# Fitting an antibody to the mixed surface of ThiS

How does a binder cover exposed hydrocarbon without stranding the polar groups beside it? That is the problem posed by this site on the sulfur carrier protein ThiS from Fusobacteriota, where nonpolar side chains lie among charges, amides and open backbone.

The target sequence is: MAVTINGLIEKNVIGKTIEELINMKKLEKKSLIVEYNYNILKKENWDSTIIDDKDNIELLNFVGGG

The starting binder is an antibody Fv with these heavy and light variable domains: VH: EVQLQQSGPELVKPGASVKMSCKASGYDFEDHRIHWNKQSHGKSLEWIGYILPIIGKTGYNHKFKGKATLTVDKSSSTAYMDVRTLTSEDSAVYYCGRAEGPAIAYWGQGTTLTVSS VL: DVLMTQTPLSLPVSLGDQASISCRSSQTVLSLAGNNYLEWYLQKPGQSPKLLIYKASNRASGVPDRFSGSGSGTDFTLKISRVEAEDLGVYYCFQTLHSPYTFGGGTKLEIK

Here is the predicted structure of the unmutated complex.
Amino acid sequence: MAVTINGLIEKNVIGKTIEELINMKKLEKKSLIVEYNYNILKKENWDSTIIDDKDNIELLNFVGGG
Amino acid sequence: EVQLQQSGPELVKPGASVKMSCKASGYDFEDHRIHWNKQSHGKSLEWIGYILPIIGKTGYNHKFKGKATLTVDKSSSTAYMDVRTLTSEDSAVYYCGRAEGPAIAYWGQGTTLTVSS
Amino acid sequence: DVLMTQTPLSLPVSLGDQASISCRSSQTVLSLAGNNYLEWYLQKPGQSPKLLIYKASNRASGVPDRFSGSGSGTDFTLKISRVEAEDLGVYYCFQTLHSPYTFGGGTKLEIK
Repeated sequence: MAVTINGLIEKNVIGKTIEELINMKKLEKKSLIVEYNYNILKKENWDSTIIDDKDNIELLNFVGGG
Repeated sequence: EVQLQQSGPELVKPGASVKMSCKASGYDFEDHRIHWNKQSHGKSLEWIGYILPIIGKTGYNHKFKGKATLTVDKSSSTAYMDVRTLTSEDSAVYYCGRAEGPAIAYWGQGTTLTVSS
Repeated sequence: DVLMTQTPLSLPVSLGDQASISCRSSQTVLSLAGNNYLEWYLQKPGQSPKLLIYKASNRASGVPDRFSGSGSGTDFTLKISRVEAEDLGVYYCFQTLHSPYTFGGGTKLEIK
């Protein structure tokens, strides 16, 4: 059972919300864009979206892309 | 209803550039990747690349890097592809498509490009 | 680049027959997380492609249940249990694990 985050396998995140994942990684939220299973996940849905087996997650920090 | 309306056919000379458009409607334009594909007459499809409109992030097939440039205009919900330094090998139908998950679930009607001297 | 090989190139069938189309990839399209990044499309004459199957075995919305996808890793099959006239066209497999994403060469379904 595994999840892909930014192209890397992670095993200990299943059952956490996207918001919990963001907090665990200590990411700055203001400019963070989340693709959850290839769709943009809006910030209001971060705390209600539970990470499941085989999920693909991209955590994109736009501040540096400028 | 999700719709992708592509710009009309193009007849251009070798060495020129062309910029074709893909106007999206029926969904939040920023939320889904737009893919571009090429289909030469009577042949299979070839993936060119994608753009993620919310931040303008692109990924390109190495075969099209430097040849095709993908951009968006968020205010008009329109994706663009610029193809430069045209040769007869660029003659094809070009499709834009909206992602759903890893798949391209919605396709435009295609833009026919003919490069002829 | 991942080569996607489809067989047969042309598949003549009678209406009501079962049809089976093979797609083989030169590298696995099964991710380390366990997803098969393999899609099937139908392109009817004069039309844009339409998504039939995503992640190897999941039917897209509105796709009849006579279409089914199976397989894993490098070997995939699309089956049509009872071919209908509207199924005519060219079928493409497409992998989305490895950049560049690549299509198979197509299988033309001919109703005869």

Numbering is sequential along each chain, and binder residues are labelled heavy or light. All structures and outcomes here are computed predictions, untested by experiment.

At the start, the heavy chain meets the target's loop from Y38 to K42 and its strand residues I33, E35 and L60. The light chain reaches target I9, Y38 and K54. Each trial edits the baseline, the best design so far, and is compared with it.

## The flanks of the site

Heavy D31L/L52M, set against the starting design, is predicted to bind much more strongly. In CDR-H1, heavy L31 keeps the backbone hydrogen bond and packing with target I40, and lies against target K42 where aspartate made a salt bridge. In CDR-H2, heavy M52 still touches target E35 but trades I40 for L60. Heavy E100 loses its hydrogen bond to target N39. Covering more hydrocarbon, including the lysine's stem, may explain the gain, though neither edit can claim it alone. Both enter the baseline.

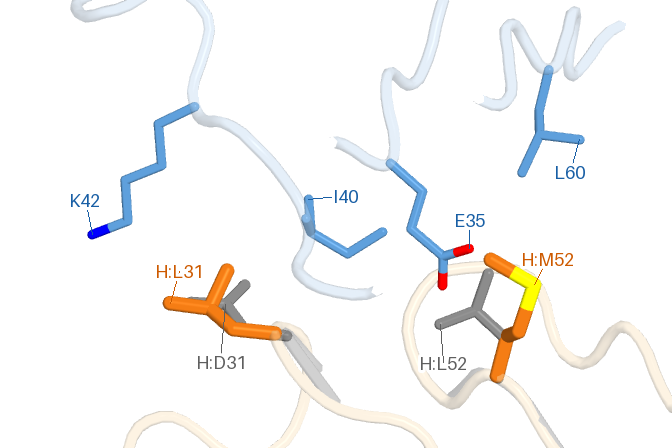
Heavy D31L/L52M beside target E35, I40, K42 and L60, with old side chains gray, new ones orange and target residues blue. Here and below, any dashes link polar atoms that lie close in one sampled model; a bond that most other predictions lack is treated as absent in the text.

Predicted affinity after light N35I is reduced. In CDR-L1, the asparagine both touches target K54 and hydrogen-bonds to its backbone. Isoleucine keeps only the touch, probably leaving a polar backbone group without its partner.

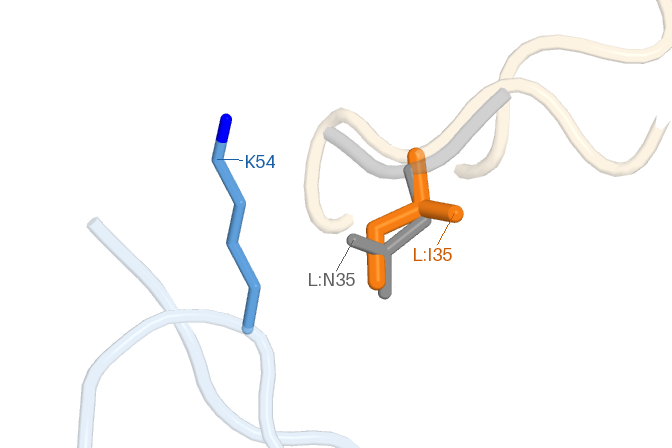
Light N35I beside target K54.

## Around the target's central loop

Heavy L31F/P102D seems, in the model, to diminish affinity sharply. Heavy L31 had rested on target I40 and K42, and heavy P102, in CDR-H3, on target Y38. The variant has no reliable placement, so its contacts cannot be read. A bulky ring at one position or a charge against the tyrosine at the other could be responsible.

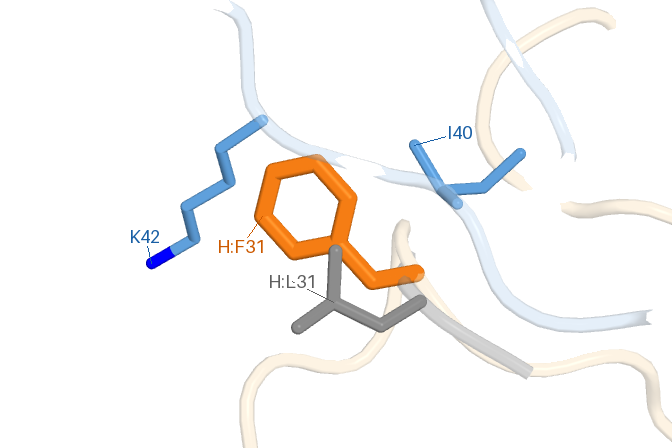
Heavy L31F near target I40 and K42.

According to the prediction, light Y37S makes the binder worse at holding the target. This CDR-L1 tyrosine lies against target Y38 and hydrogen-bonds to it, while serine makes no lasting contact. Serine has a hydroxyl too, but apparently lacks the reach.

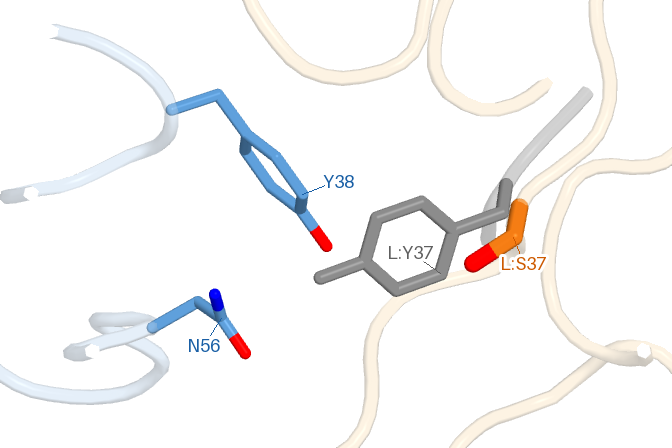
Light Y37S near target Y38 and N56.

Heavy R33H with light Y37N comes out weaker than the baseline in the prediction. In CDR-H1, the salt bridge from heavy R33 to target E35 becomes a hydrogen bond, and light N37 only grazes target Y38. Heavy I55 also leaves target L60. New hydrogen bonds from heavy E100 and G101 to target N39, and packing of light A33 on target K54, apparently do not compensate. Either edit could carry the cost.

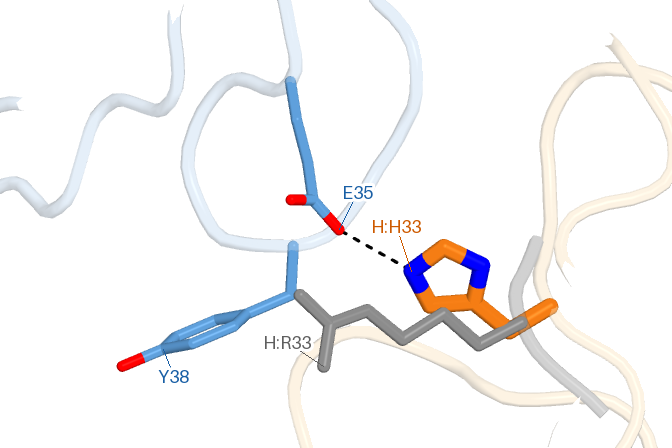
Heavy R33H near target E35 and Y38.

## CDR-H3 against target Y38 and N39

Computed affinity after heavy P102V is improved. Valine lies against target Y38 as proline did, and heavy E100 and the backbone of heavy G101 now hydrogen-bond to target N39. Removing proline's ring may let the loop settle while keeping a nonpolar surface against the tyrosine. The edit joins the baseline.

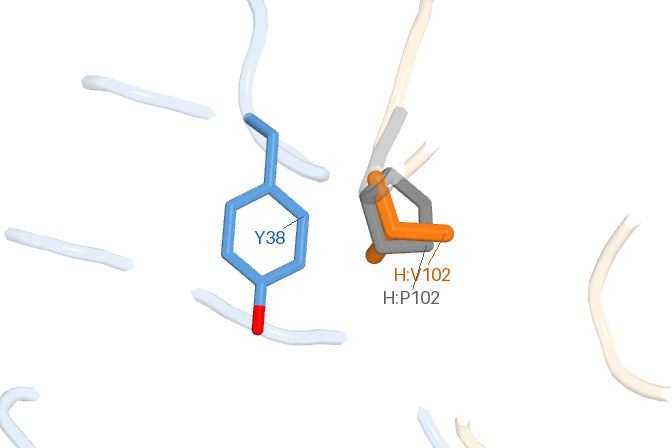
Heavy P102V beside target Y38.

Heavy V102N appears to diminish the modelled affinity greatly. Asparagine still touches target Y38, so the contacts alone do not explain the drop. A plausible reason is that an amide gives up water here and gains no hydrogen bond to the target in return. Similar size does not mean similar chemistry.

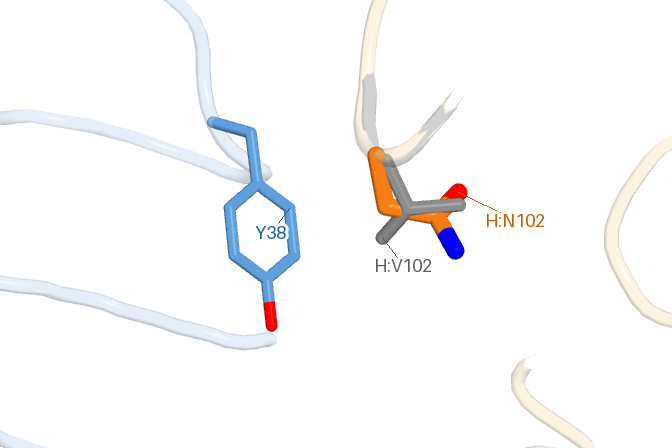
Heavy V102N beside target Y38.

The prediction has heavy G101D holding the target far less well. The backbone hydrogen bond to target N39 survives, but light Y37 loses its hydrogen bond to target Y38. That seems a small change for so large a loss. The loop may need glycine's flexibility, or may have no room for a charged side chain.

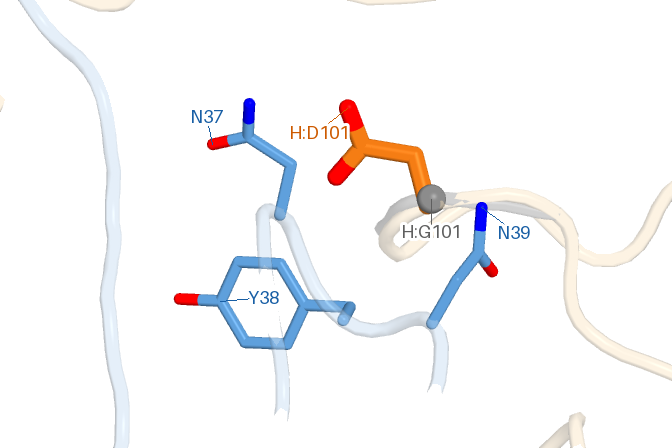
Heavy G101D near target N37, Y38 and N39.

## CDR-L1 and its neighbours

Light A33Y is predicted to be much weaker than the baseline. Alanine only brushes target A2, T4, I9 and K54, and with tyrosine the model finds no dependable binding arrangement. A large, rigid ring may not fit among these residues.

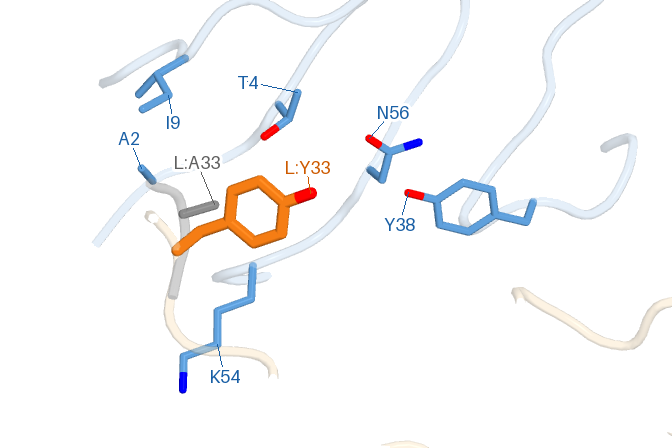
Light A33Y among target A2, T4, I9, Y38, K54 and N56.

After heavy A99D with light Y37F, expected affinity is greatly reduced. Phenylalanine stays against target Y38 but cannot form the hydrogen bond. In CDR-H3, heavy D99 skims target Y38 and N39, where alanine skimmed only N39. Heavy M52 also leaves target L60, and heavy E100 loses its bond to N39. An unpaired charge may matter as much as the missing hydroxyl, but the trial cannot separate them.

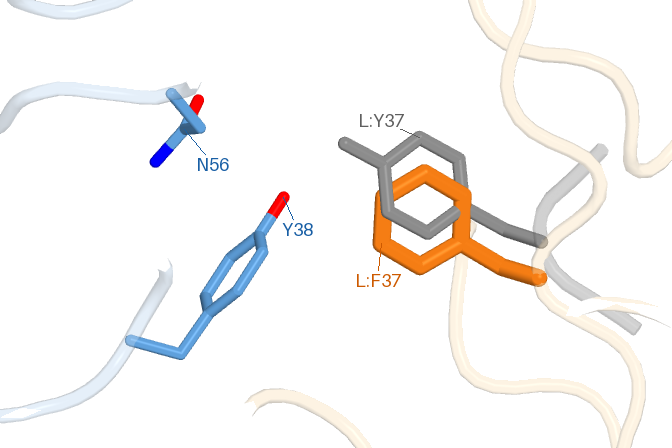
Light Y37F near target Y38 and N56.

Light N37 returns as the lone edit Y37N, which seems to diminish predicted affinity. The tyrosine's packing and hydrogen bond with target Y38 give way to no stable contact, and heavy G101 loses its bond to target N39. Like serine, asparagine is probably too short to take the ring's place.

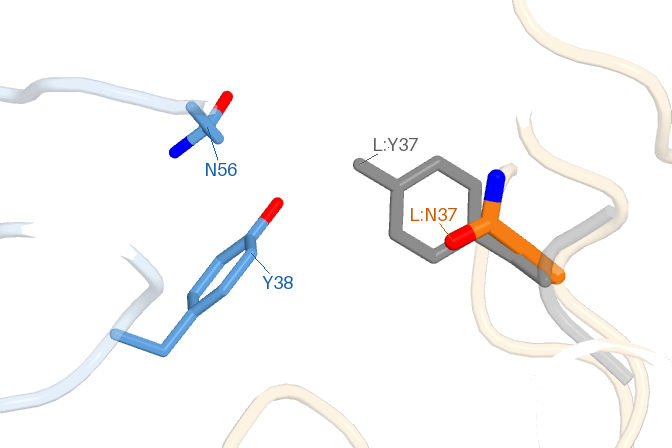
Light Y37N near target Y38 and N56.

According to the model, light A33E makes the binder better at holding the target. Where alanine made only glancing contact, glutamate packs against target V3, T4 and K54 and hydrogen-bonds to T4. A slender, flexible side chain with a polar tip seems to suit this spot, although no salt bridge to the lysine appears. The gain comes even though light N35 stops packing on target K54 and light Y37 loses its hydrogen bond to target Y38. The edit is carried forward.

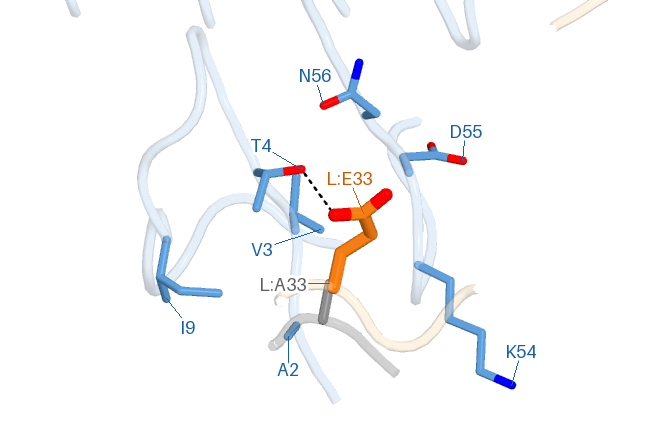
Light A33E among target A2, V3, T4, I9, K54, D55 and N56.

## The side chains surrounding target Y38

Heavy R33T is far weaker than the baseline, by the prediction. Arginine at this stage both forms the salt bridge with target E35 and lies against target Y38. With threonine, no convincing complex emerges. A short, neutral side chain presumably can do neither job.

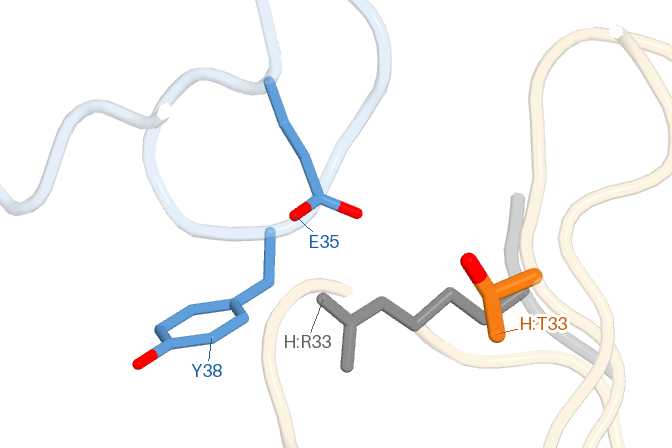
Heavy R33T near target E35 and Y38, with the variant laid onto the earlier design's pose.

Modelled affinity after light Y37W is sharply reduced. Tryptophan still packs against target Y38, while light E33 shifts from target V3 to A2. These contacts leave the size of the loss unexplained, though the larger ring may displace the loop. Being aromatic is evidently not enough.

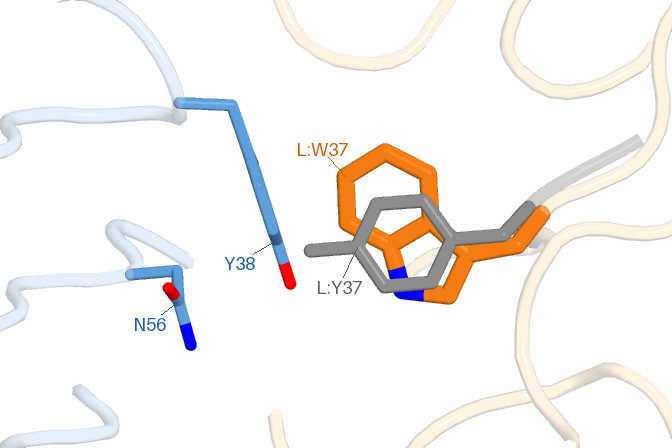
Light Y37W near target Y38 and N56.

Heavy V102I seems to leave predicted affinity about intact. Both branched, nonpolar side chains rest against target Y38, and the extra carbon brings no clear benefit. The baseline keeps valine.

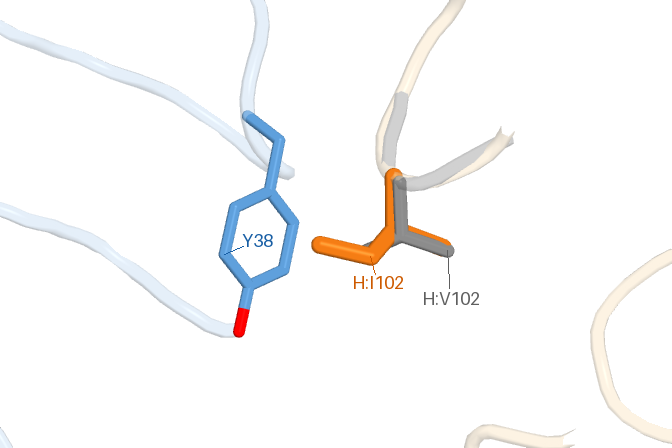
Heavy V102I beside target Y38.

## CDR-H2 and the outer contacts

The model expects heavy I54K to make the binder worse at holding the target. This CDR-H2 isoleucine touches target I33 and I40, whereas lysine keeps only I33. Heavy M52 picks up contact with target E35, but the likely net effect is poorer coverage of a nonpolar patch by a charged residue.

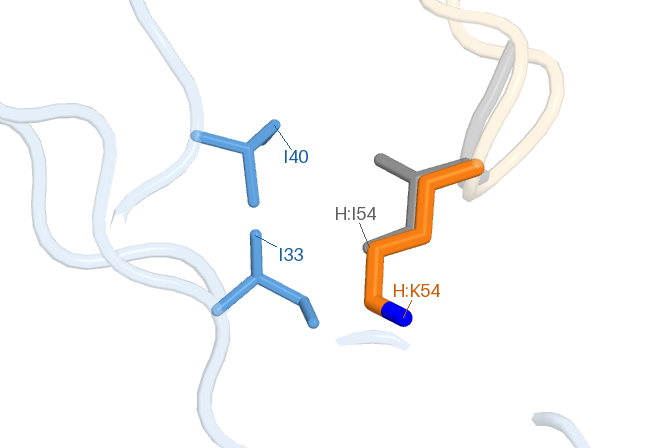
Heavy I54K near target I33 and I40.

Heavy L31D with light E33A, which restores two starting residues, is predicted to be much weaker than the baseline. Heavy D31 keeps the backbone bond to target I40 and regains the salt bridge with target K42, but loses leucine's packing on both. Light A33 gives up the hydrogen bond to target T4 and only brushes its neighbours. Light N35 again packs on target K54, and light Y37 again bonds to target Y38. The recovered contacts apparently cannot replace the lost ones, though the cost cannot be divided cleanly between the edits.

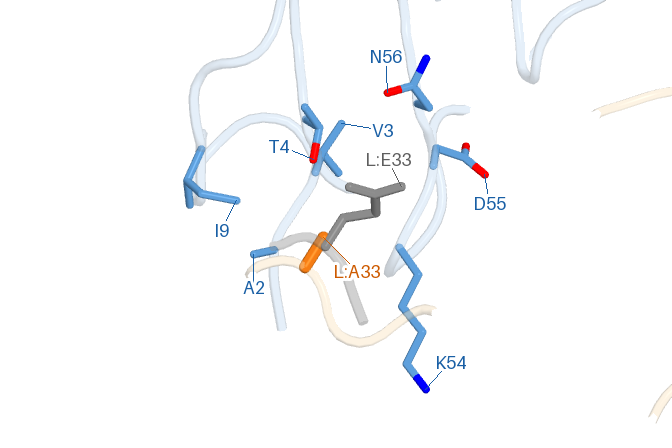
Light E33A among target A2, V3, T4, I9, K54, D55 and N56.

Computed affinity after heavy I55M is essentially unchanged. In CDR-H2, isoleucine touches target F62, and methionine reaches target L60 as well. An added contact need not be an added advantage, and the baseline keeps isoleucine.

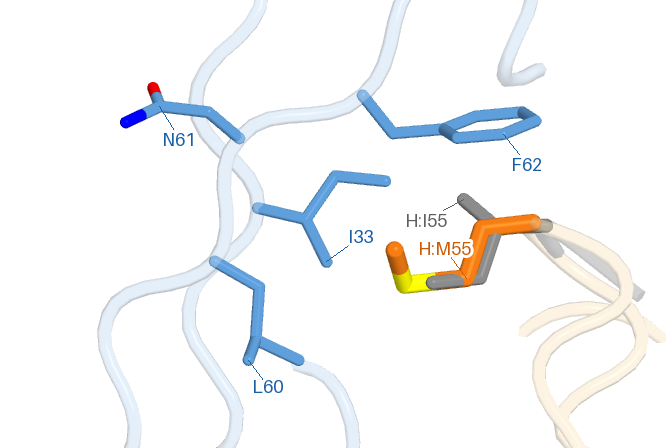
Heavy I55M near target I33, L60, N61 and F62.

## What ThiS asks of a binder

The best design overall carries heavy D31L/L52M/P102V and light A33E. Its interface is modelled with confidence, and it is predicted to bind far more strongly than the starting design.

Its sequences are: VH: EVQLQQSGPELVKPGASVKMSCKASGYDFELHRIHWNKQSHGKSLEWIGYIMPIIGKTGYNHKFKGKATLTVDKSSSTAYMDVRTLTSEDSAVYYCGRAEGVAIAYWGQGTTLTVSS VL: DVLMTQTPLSLPVSLGDQASISCRSSQTVLSLEGNNYLEWYLQKPGQSPKLLIYKASNRASGVPDRFSGSGSGTDFTLKISRVEAEDLGVYYCFQTLHSPYTFGGGTKLEIK

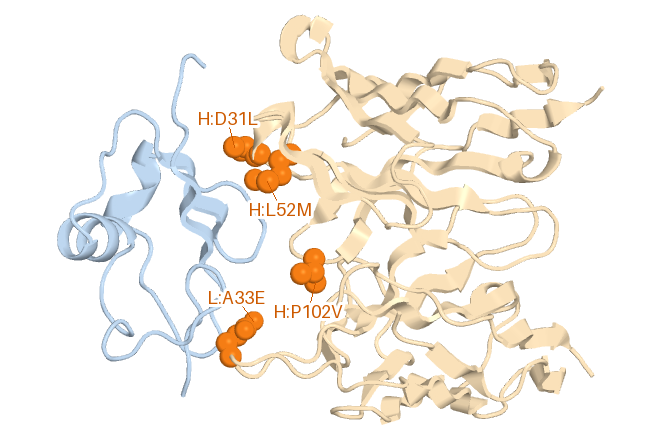
The final complex, with the target pale blue, the binder pale orange and side chains that differ from the start as orange spheres.

The predictions favor enclosing target Y38 with valine or isoleucine at heavy 102, tyrosine at light 37 and arginine at heavy 33, which also pairs with target E35. Beside them, glycine at heavy 101 bonds to target N39 through its backbone. Heavy H32 and E100 also bond to N39, and heavy D28 pairs with target K42, though these three positions are never varied.

On the heavy flank, the predictions favor nonpolar cover: isoleucine at heavy 54 for target I33 and I40, and isoleucine or methionine at heavy 55 for target F62. Leucine at heavy 31 and methionine at heavy 52, favored as a pair, cover target I40, K42 and L60. On the light flank, they favor hydrogen-bonding side chains: glutamate at light 33 for target T4, and asparagine at light 35 for the backbone of target K54.

They disfavor polar or charged replacements at heavy 54, 101 and 102, a short neutral residue at heavy 33, a bulky ring at light 33, isoleucine at light 35, and either shrinking or enlarging the tyrosine at light 37.